Interviewer: The target is an acyl-CoA thioester hydrolase from Clostridia: MVSKSKIKVRYAETDQMGVVHHSNYAVWYELARTDYIETLGITYKAMEEVGLLVPIINLQSKYIKPAFYDNTLIIETRIKKLLKVKIEFEYKIYREGEEQPINTATTVHAFVNKALKPINLKKESPTIYTKLEQSLEY

The starting design is a 63-residue minibinder: DNEDERLRRLKRELLRFIEALRREGIISERTANRIKRAVRSMESPEQVEVYARLLRNMVRAMQ

The two are predicted to dock like this:
Amino acid sequence: MVSKSKIKVRYAETDQMGVVHHSNYAVWYELARTDYIETLGITYKAMEEVGLLVPIINLQSKYIKPAFYDNTLIIETRIKKLLKVKIEFEYKIYREGEEQPINTATTVHAFVNKALKPINLKKESPTIYTKLEQSLEY
Amino acid sequence: DNEDERLRRLKRELLRFIEALRREGIISERTANRIKRAVRSMESPEQVEVYARLLRNMVRAMQ
């Protein structure tokens, strides 16, 4: 499955020249990742109720072209890899109307409990794991 | 088997890293003992590898 998120670059996200600062891309990946998860019917409330935390442990980003104030961006998000103890997402960001991405990225997230101990999600929260796993097939 | 050997090796390496953090004063003895117990209880190499990344990231953020 590939989800699409649409964002419009805000003035607060840009410098004096109207260019988006790199730090805002992490916020955009988080927004897109949330959209992906919600499309699967997984809520943050459900994750909280079972004590599941999903901290980022790695981020890699390639800045191909700048984004500017008032650009409309499309973020395509997919699960790159799903394991029992971690998940990897892949992101491609396009300026609306353009065929080539302006940014690509990957994030890696651990499945942990509230004590930050890695857990086997398939064993600890099989309903959530099954929804993630099924998304790989469509 | 090879999987059990990999698990033992990864645990040994991570436990040594945690002890180094304690000796350097980066974490307290109490914190080090808690973290070592968590590592010892892990059942798969993947758990240990993920935890190692988490711990290294947290230490880097403290500096």

Where do they meet?

Designer: Binder helix 3 lies against target strand residues I57, K86 and A110 and a loop carrying L116 and P118. The binder's M42, Q47, V50 and Y51 gather around that proline, while its Q47 and N57 hydrogen-bond to the target backbone at P118 and I57, respectively. All structures and binding effects here are computed predictions, not measurements.

Interviewer: What does M42L do, in the loop before helix 3?

Designer: It is predicted to boost binding, and this variant becomes the reference. Methionine rests on target P118, whereas leucine lies against K117. The branched side chain may fit this loop better, even though binder Q47 loses its backbone hydrogen bond.

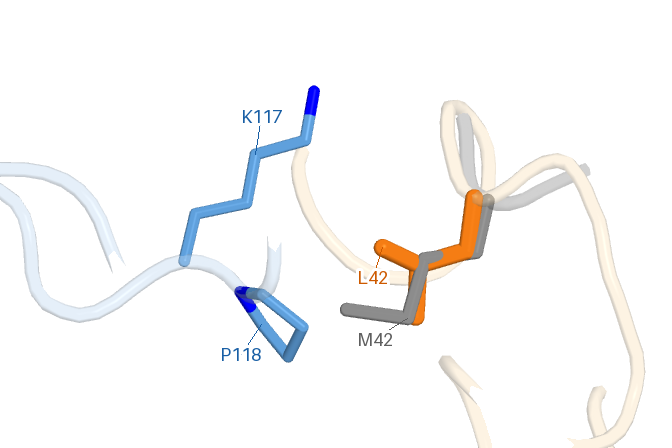
M42L is shown near target K117 and P118, with the old side chain gray, the new one orange and target residues blue. Throughout, dashed lines are the polar contacts of just the one model drawn; the description keeps to bonds found in a majority of the models.

Interviewer: And V50T with R53I, both in helix 3?

Designer: That variant is expected to be a weaker binder. In the reference, V50 nestles among target V85, K86, A110 and P118, and R53 meets target I57. The variant cannot be placed reliably. Threonine's hydroxyl may suit that largely nonpolar patch poorly, but either change could be responsible.

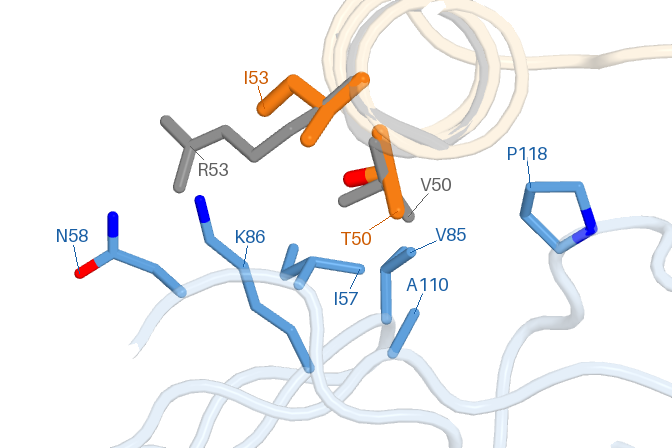
V50T and R53I are shown with target I57, V85, K86, A110 and P118.

Interviewer: What about Q47R, early in helix 3?

Designer: Q47R is predicted to diminish binding sharply. Glutamine sits against target P118, and with arginine no dependable complex emerges. A long, charged side chain may be hard to accommodate beside the proline.

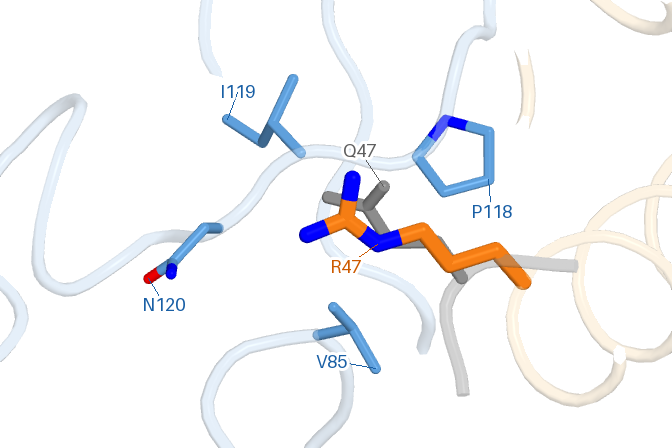
Q47R is shown beside target V85, P118, I119 and N120.

Interviewer: And something small and nonpolar, Q47V?

Designer: This is expected to be a much weaker binder. Its placement is uncertain, but valine, short and branched near the backbone, may fail to cover target P118 as glutamine does.

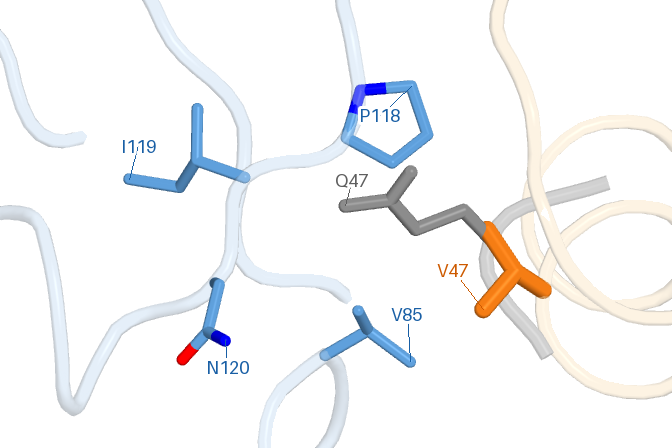
Q47V appears with target V85, P118, I119 and N120.

Interviewer: What about a large ring, Q47W?

Designer: It too is predicted to diminish binding greatly. No trustworthy arrangement replaces glutamine's contact with target P118. Tryptophan may be too bulky, and hydrophobicity alone seems insufficient here.

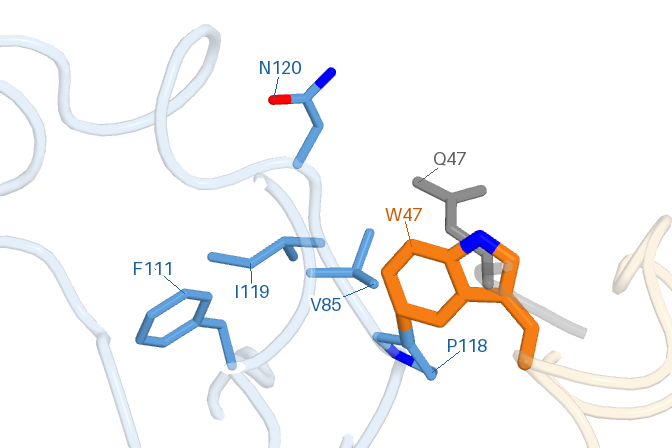
Q47W is drawn among target V85, F111, P118, I119 and N120.

Interviewer: How do E29A and A38I in helix 2 fare with D in place of E in helix 3, E46D?

Designer: Together they are predicted to boost binding, and all are kept. Binder A38 only grazes target K117, while isoleucine settles against it, plausibly along the lysine's carbon chain. Binder D46 likewise meets target V85 more fully than glutamate does. Position 29 stays off the interface. No change can take individual credit.

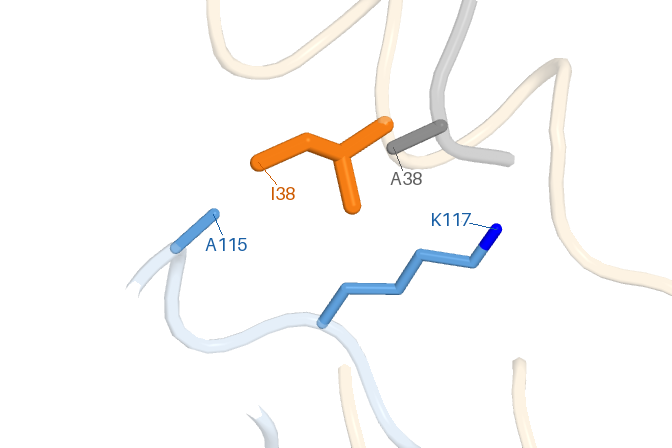
A38I is shown near target A115 and K117.

Interviewer: What happens with R53M and L54F?

Designer: The variant is expected to be a weaker binder. Methionine keeps arginine's contact with target I57, and phenylalanine adds target L116 to leucine's P55 and I57. Those contacts don't explain the decline.

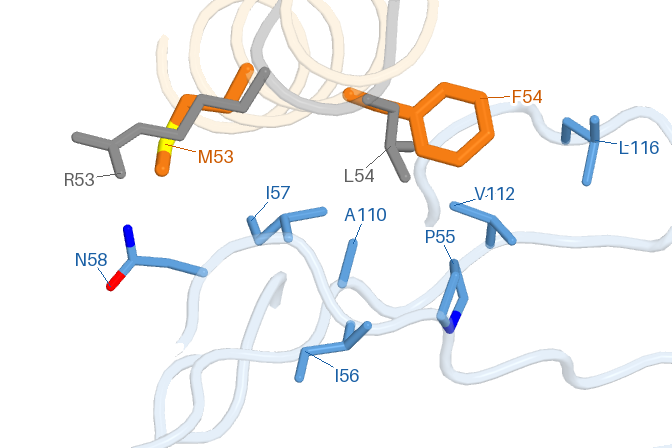
L54F and R53M appear with target P55, I57, A110, V112 and L116.

Interviewer: And Y51E with N57L, along helix 3?

Designer: The pair is predicted to diminish binding. Glutamate still touches target P118, but puts a charge where a ring was. Leucine touches target I57 but cannot make asparagine's hydrogen bond. Binder V50 also loses target A110, and binder L54 loses P55. New bonds from binder Q47 and R53 to the target backbone apparently don't compensate.

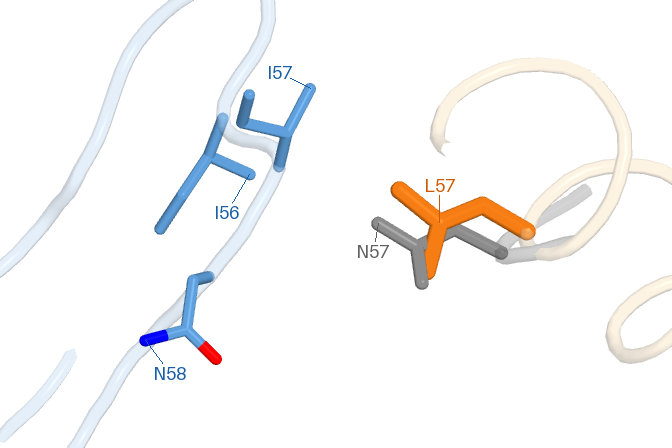
Binder change N57L is shown against target I56, I57 and N58.

Interviewer: What does R53Q do alone?

Designer: It is expected to give a stronger binder, which becomes the reference. Glutamine still lies against target I57, and binder Q47 regains its bond to the P118 backbone. In the starting design the arginine is near target K86, so removing its positive charge may ease repulsion.

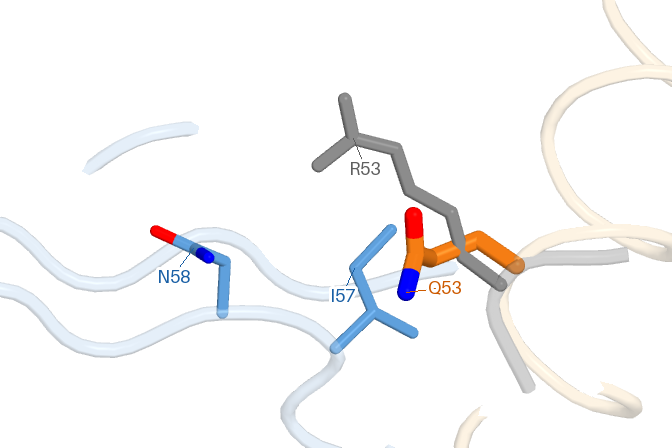
R53Q is drawn beside target I57 and N58.

Interviewer: And L15I, over in helix 1?

Designer: Predicted binding is essentially unchanged, so the reference stays. Neither side chain has a lasting contact with the target, although binder Q47's backbone bond drops out.

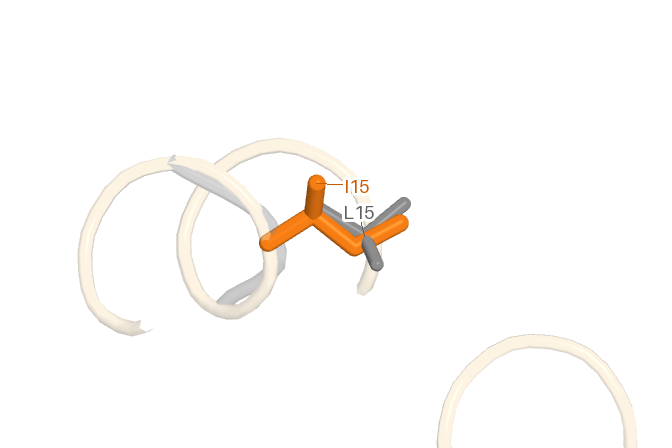
L15I is shown with no target residue close enough to draw.

Interviewer: How about Q47F with L54I?

Designer: This combination is predicted to boost binding and is carried forward. Phenylalanine gives up glutamine's hydrogen bond but spreads across target V85, P118, I119 and N120. A single flat ring may fit where arginine, valine and tryptophan do not. Isoleucine only brushes the target, where leucine leans on P55 and I57.

The neighbours shift too. Binder E43 gains a hydrogen bond to target N120, and L42 moves from target K117 to P118, while D46 leaves target V85 and V50 leaves P118. The ring is a tempting explanation, but the changes come together.

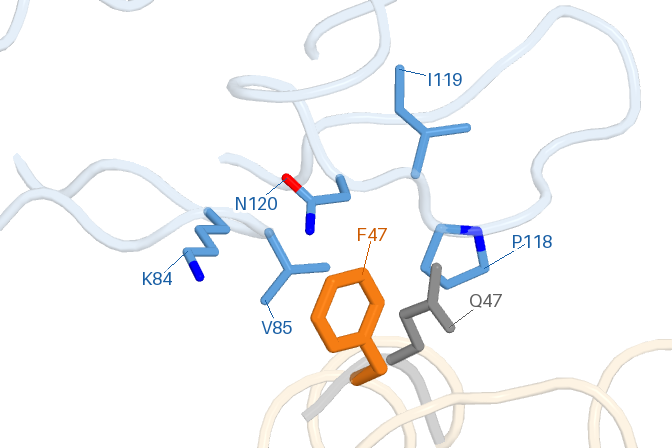
Q47F is shown among target K84, V85, P118, I119 and N120.

Interviewer: What follows from I54W?

Designer: The result is expected to be a far weaker binder. Isoleucine lightly touches target I57, A110, V112 and L116, and tryptophan leaves no reliable docking. Light contact need not mean there is room for a double ring.

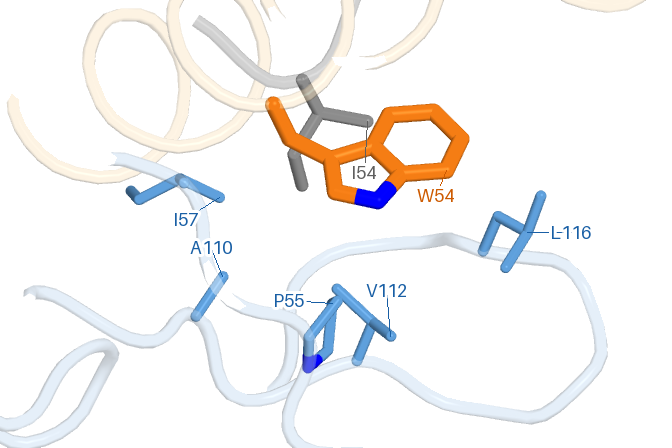
I54W appears with target P55, I57, A110, V112 and L116.

Interviewer: And D1S at the amino terminus, together with L15I?

Designer: They are predicted to boost binding, and both join the reference. Neither position steadily touches the target before or after, so contacts offer no explanation. L15I alone is neutral on an earlier reference, which hints at D1S without isolating it.

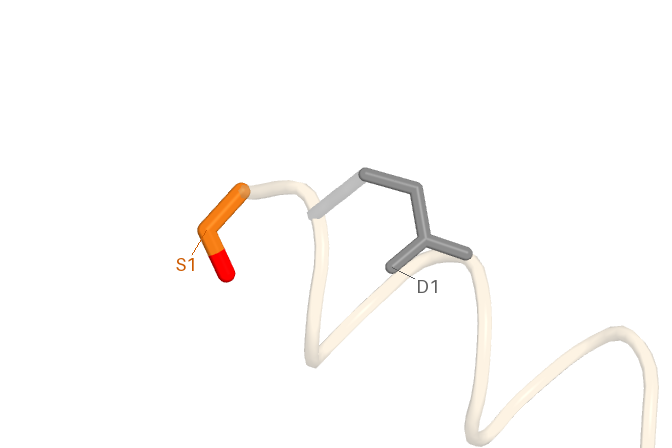
D1S is shown with the old binder laid onto the new pose and no target residue near enough to draw.

Interviewer: What does Q53Y do?

Designer: It is predicted to diminish binding severely. Tyrosine keeps the contact with target I57 and bonds to its backbone, but binder N57 loses its own bond there. Binder L42 loses target P118 and V50 trades target A110 for P118, while I54 gains target L116. The large ring may push the helix out of its preferred seat.

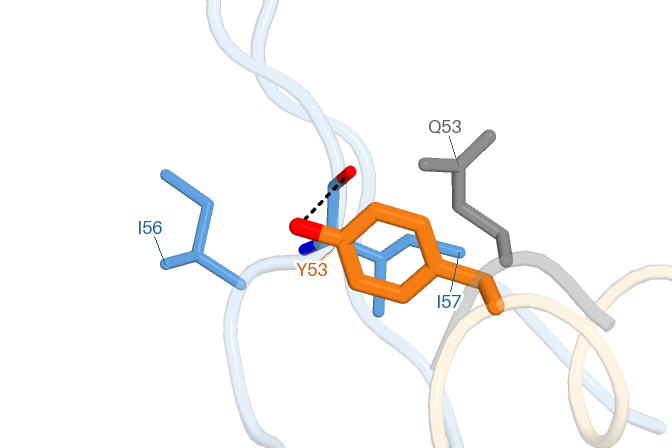
Q53Y is drawn beside target I56 and I57.

Interviewer: Suppose F47K, V50W and Q53M come together?

Designer: That is expected to be a much weaker binder, and its position on the target is unresolved. In the reference, F47 covers target V85 and P118 through N120, V50 fits against V85, K86 and A110, and Q53 meets target I57. Losing the ring or crowding the valine's site could each hurt.

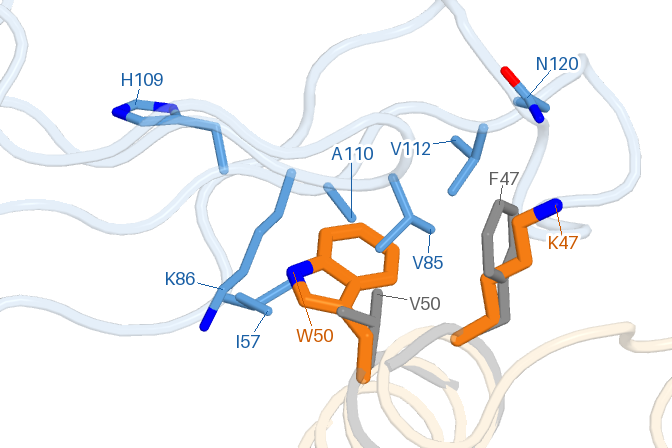
V50W and F47K are shown with the variant laid onto the earlier design's pose, near target V85, K86, A110 and N120.

Interviewer: What about restoring starting residues with L42M, F47Q and I54L?

Designer: This is predicted to diminish binding. Methionine keeps target P118, and leucine exchanges target A110 for P55 and I57. Glutamine recovers its backbone bond but retains only P118 from the ring's footprint. Binder E43 loses its bond to target N120, and V50 swaps target V85 for P118. Thinner coverage of the loops may be the cost.

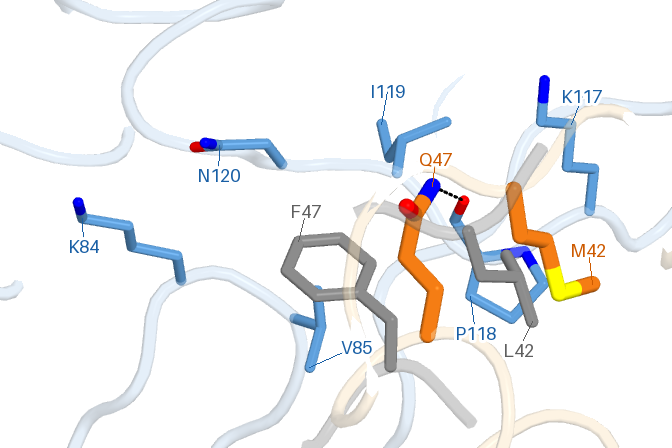
F47Q and L42M appear with target V85, K117, P118, I119 and N120.

Interviewer: And E43S, in the binder's loop?

Designer: On its own it is predicted to diminish binding greatly. Glutamate hydrogen-bonds to target N120, whereas serine makes no stable contact. It is probably too short to reach, which suggests that this bond, or the charge, matters.

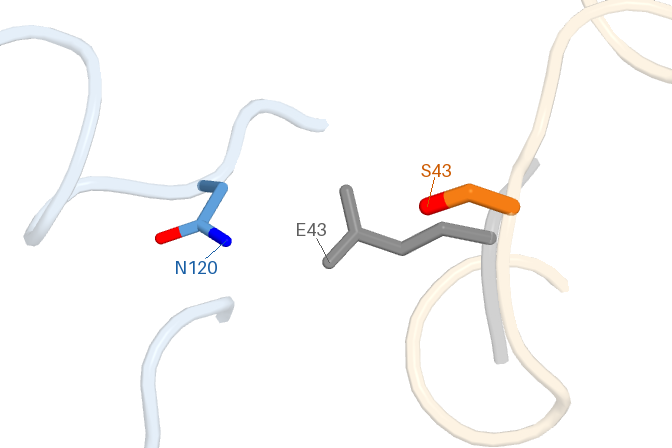
E43S is shown beside target N120.

Interviewer: What if L42M and F47Q are made with I54 left in place?

Designer: The variant is again expected to be a weaker binder. Methionine touches target K117 as well as P118, and binder D46 and V50 gain V85 and P118, respectively. Yet glutamine, despite its backbone bond, covers only P118, and binder E43 again loses N120. So I54 alone doesn't preserve the advantage, and F47 may help position E43.

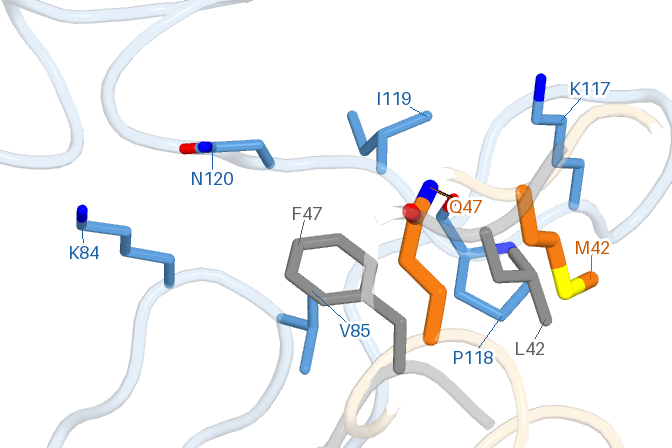
F47Q and L42M are drawn among target K84, V85, K117, P118, I119 and N120.

Interviewer: And F47Y with V50Y?

Designer: That pair is expected to make a far weaker binder. No credible complex shows what replaces F47's contacts along the target loops or V50's with target V85, K86 and A110. Tyrosine may be too large at 50, or its hydroxyl unwelcome at 47.

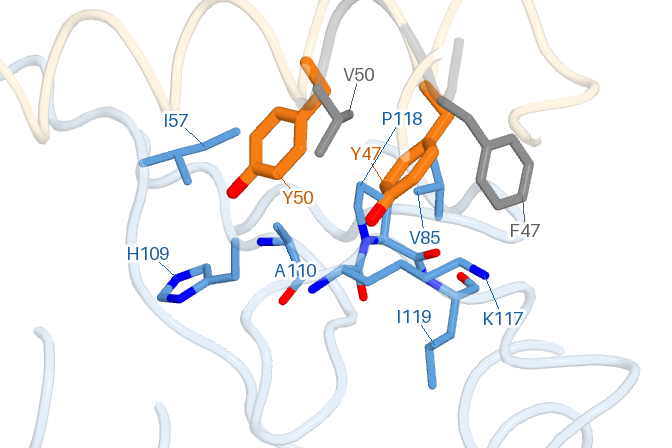
F47Y and V50Y are shown with the variant laid onto the earlier design's pose, near target I57, V85, A110 and P118.

Interviewer: Which design comes out best overall?

Designer: The reference carrying D1S, L15I, E29A, A38I, M42L, E46D, Q47F, R53Q and L54I. It is expected to be a much stronger binder than the start, and its interface is predicted with confidence.

Its sequence is: SNEDERLRRLKRELIRFIEALRREGIISARTANRIKRIVRSLESPDFVEVYAQILRNMVRAMQ

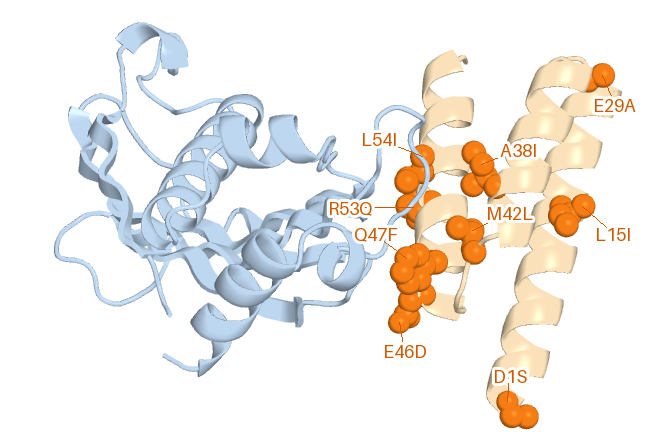
The whole final complex is shown with the target pale blue, the binder pale orange and side chains that differ from the start as orange spheres.

Interviewer: So what does this target want from a binder?

Designer: The predictions favor closely fitted nonpolar side chains around the target loop from K117 to N120. Binder I38 meets K117, L42 and Y51 rest on P118, and F47 stretches from V85 across to N120. At the edge, binder D46 touches target L83. Over the target strands, they favor compact residues, with binder V50 and I54 against A110.

They also favor particular polar side chains on the binder: glutamate at 43 to reach target N120, asparagine at 57 to bond with the target I57 backbone, and neutral glutamine at 53 beside it.

They disfavor serine at 43, arginine, valine or tryptophan at 47, tyrosine at 53 and tryptophan at 54. Large rings or threonine at 50 also look unfavorable, though only combined changes support that. Throughout, the predictions appear to reward a side chain that fits and preserves its neighbours' key bonds over one that simply adds contacts.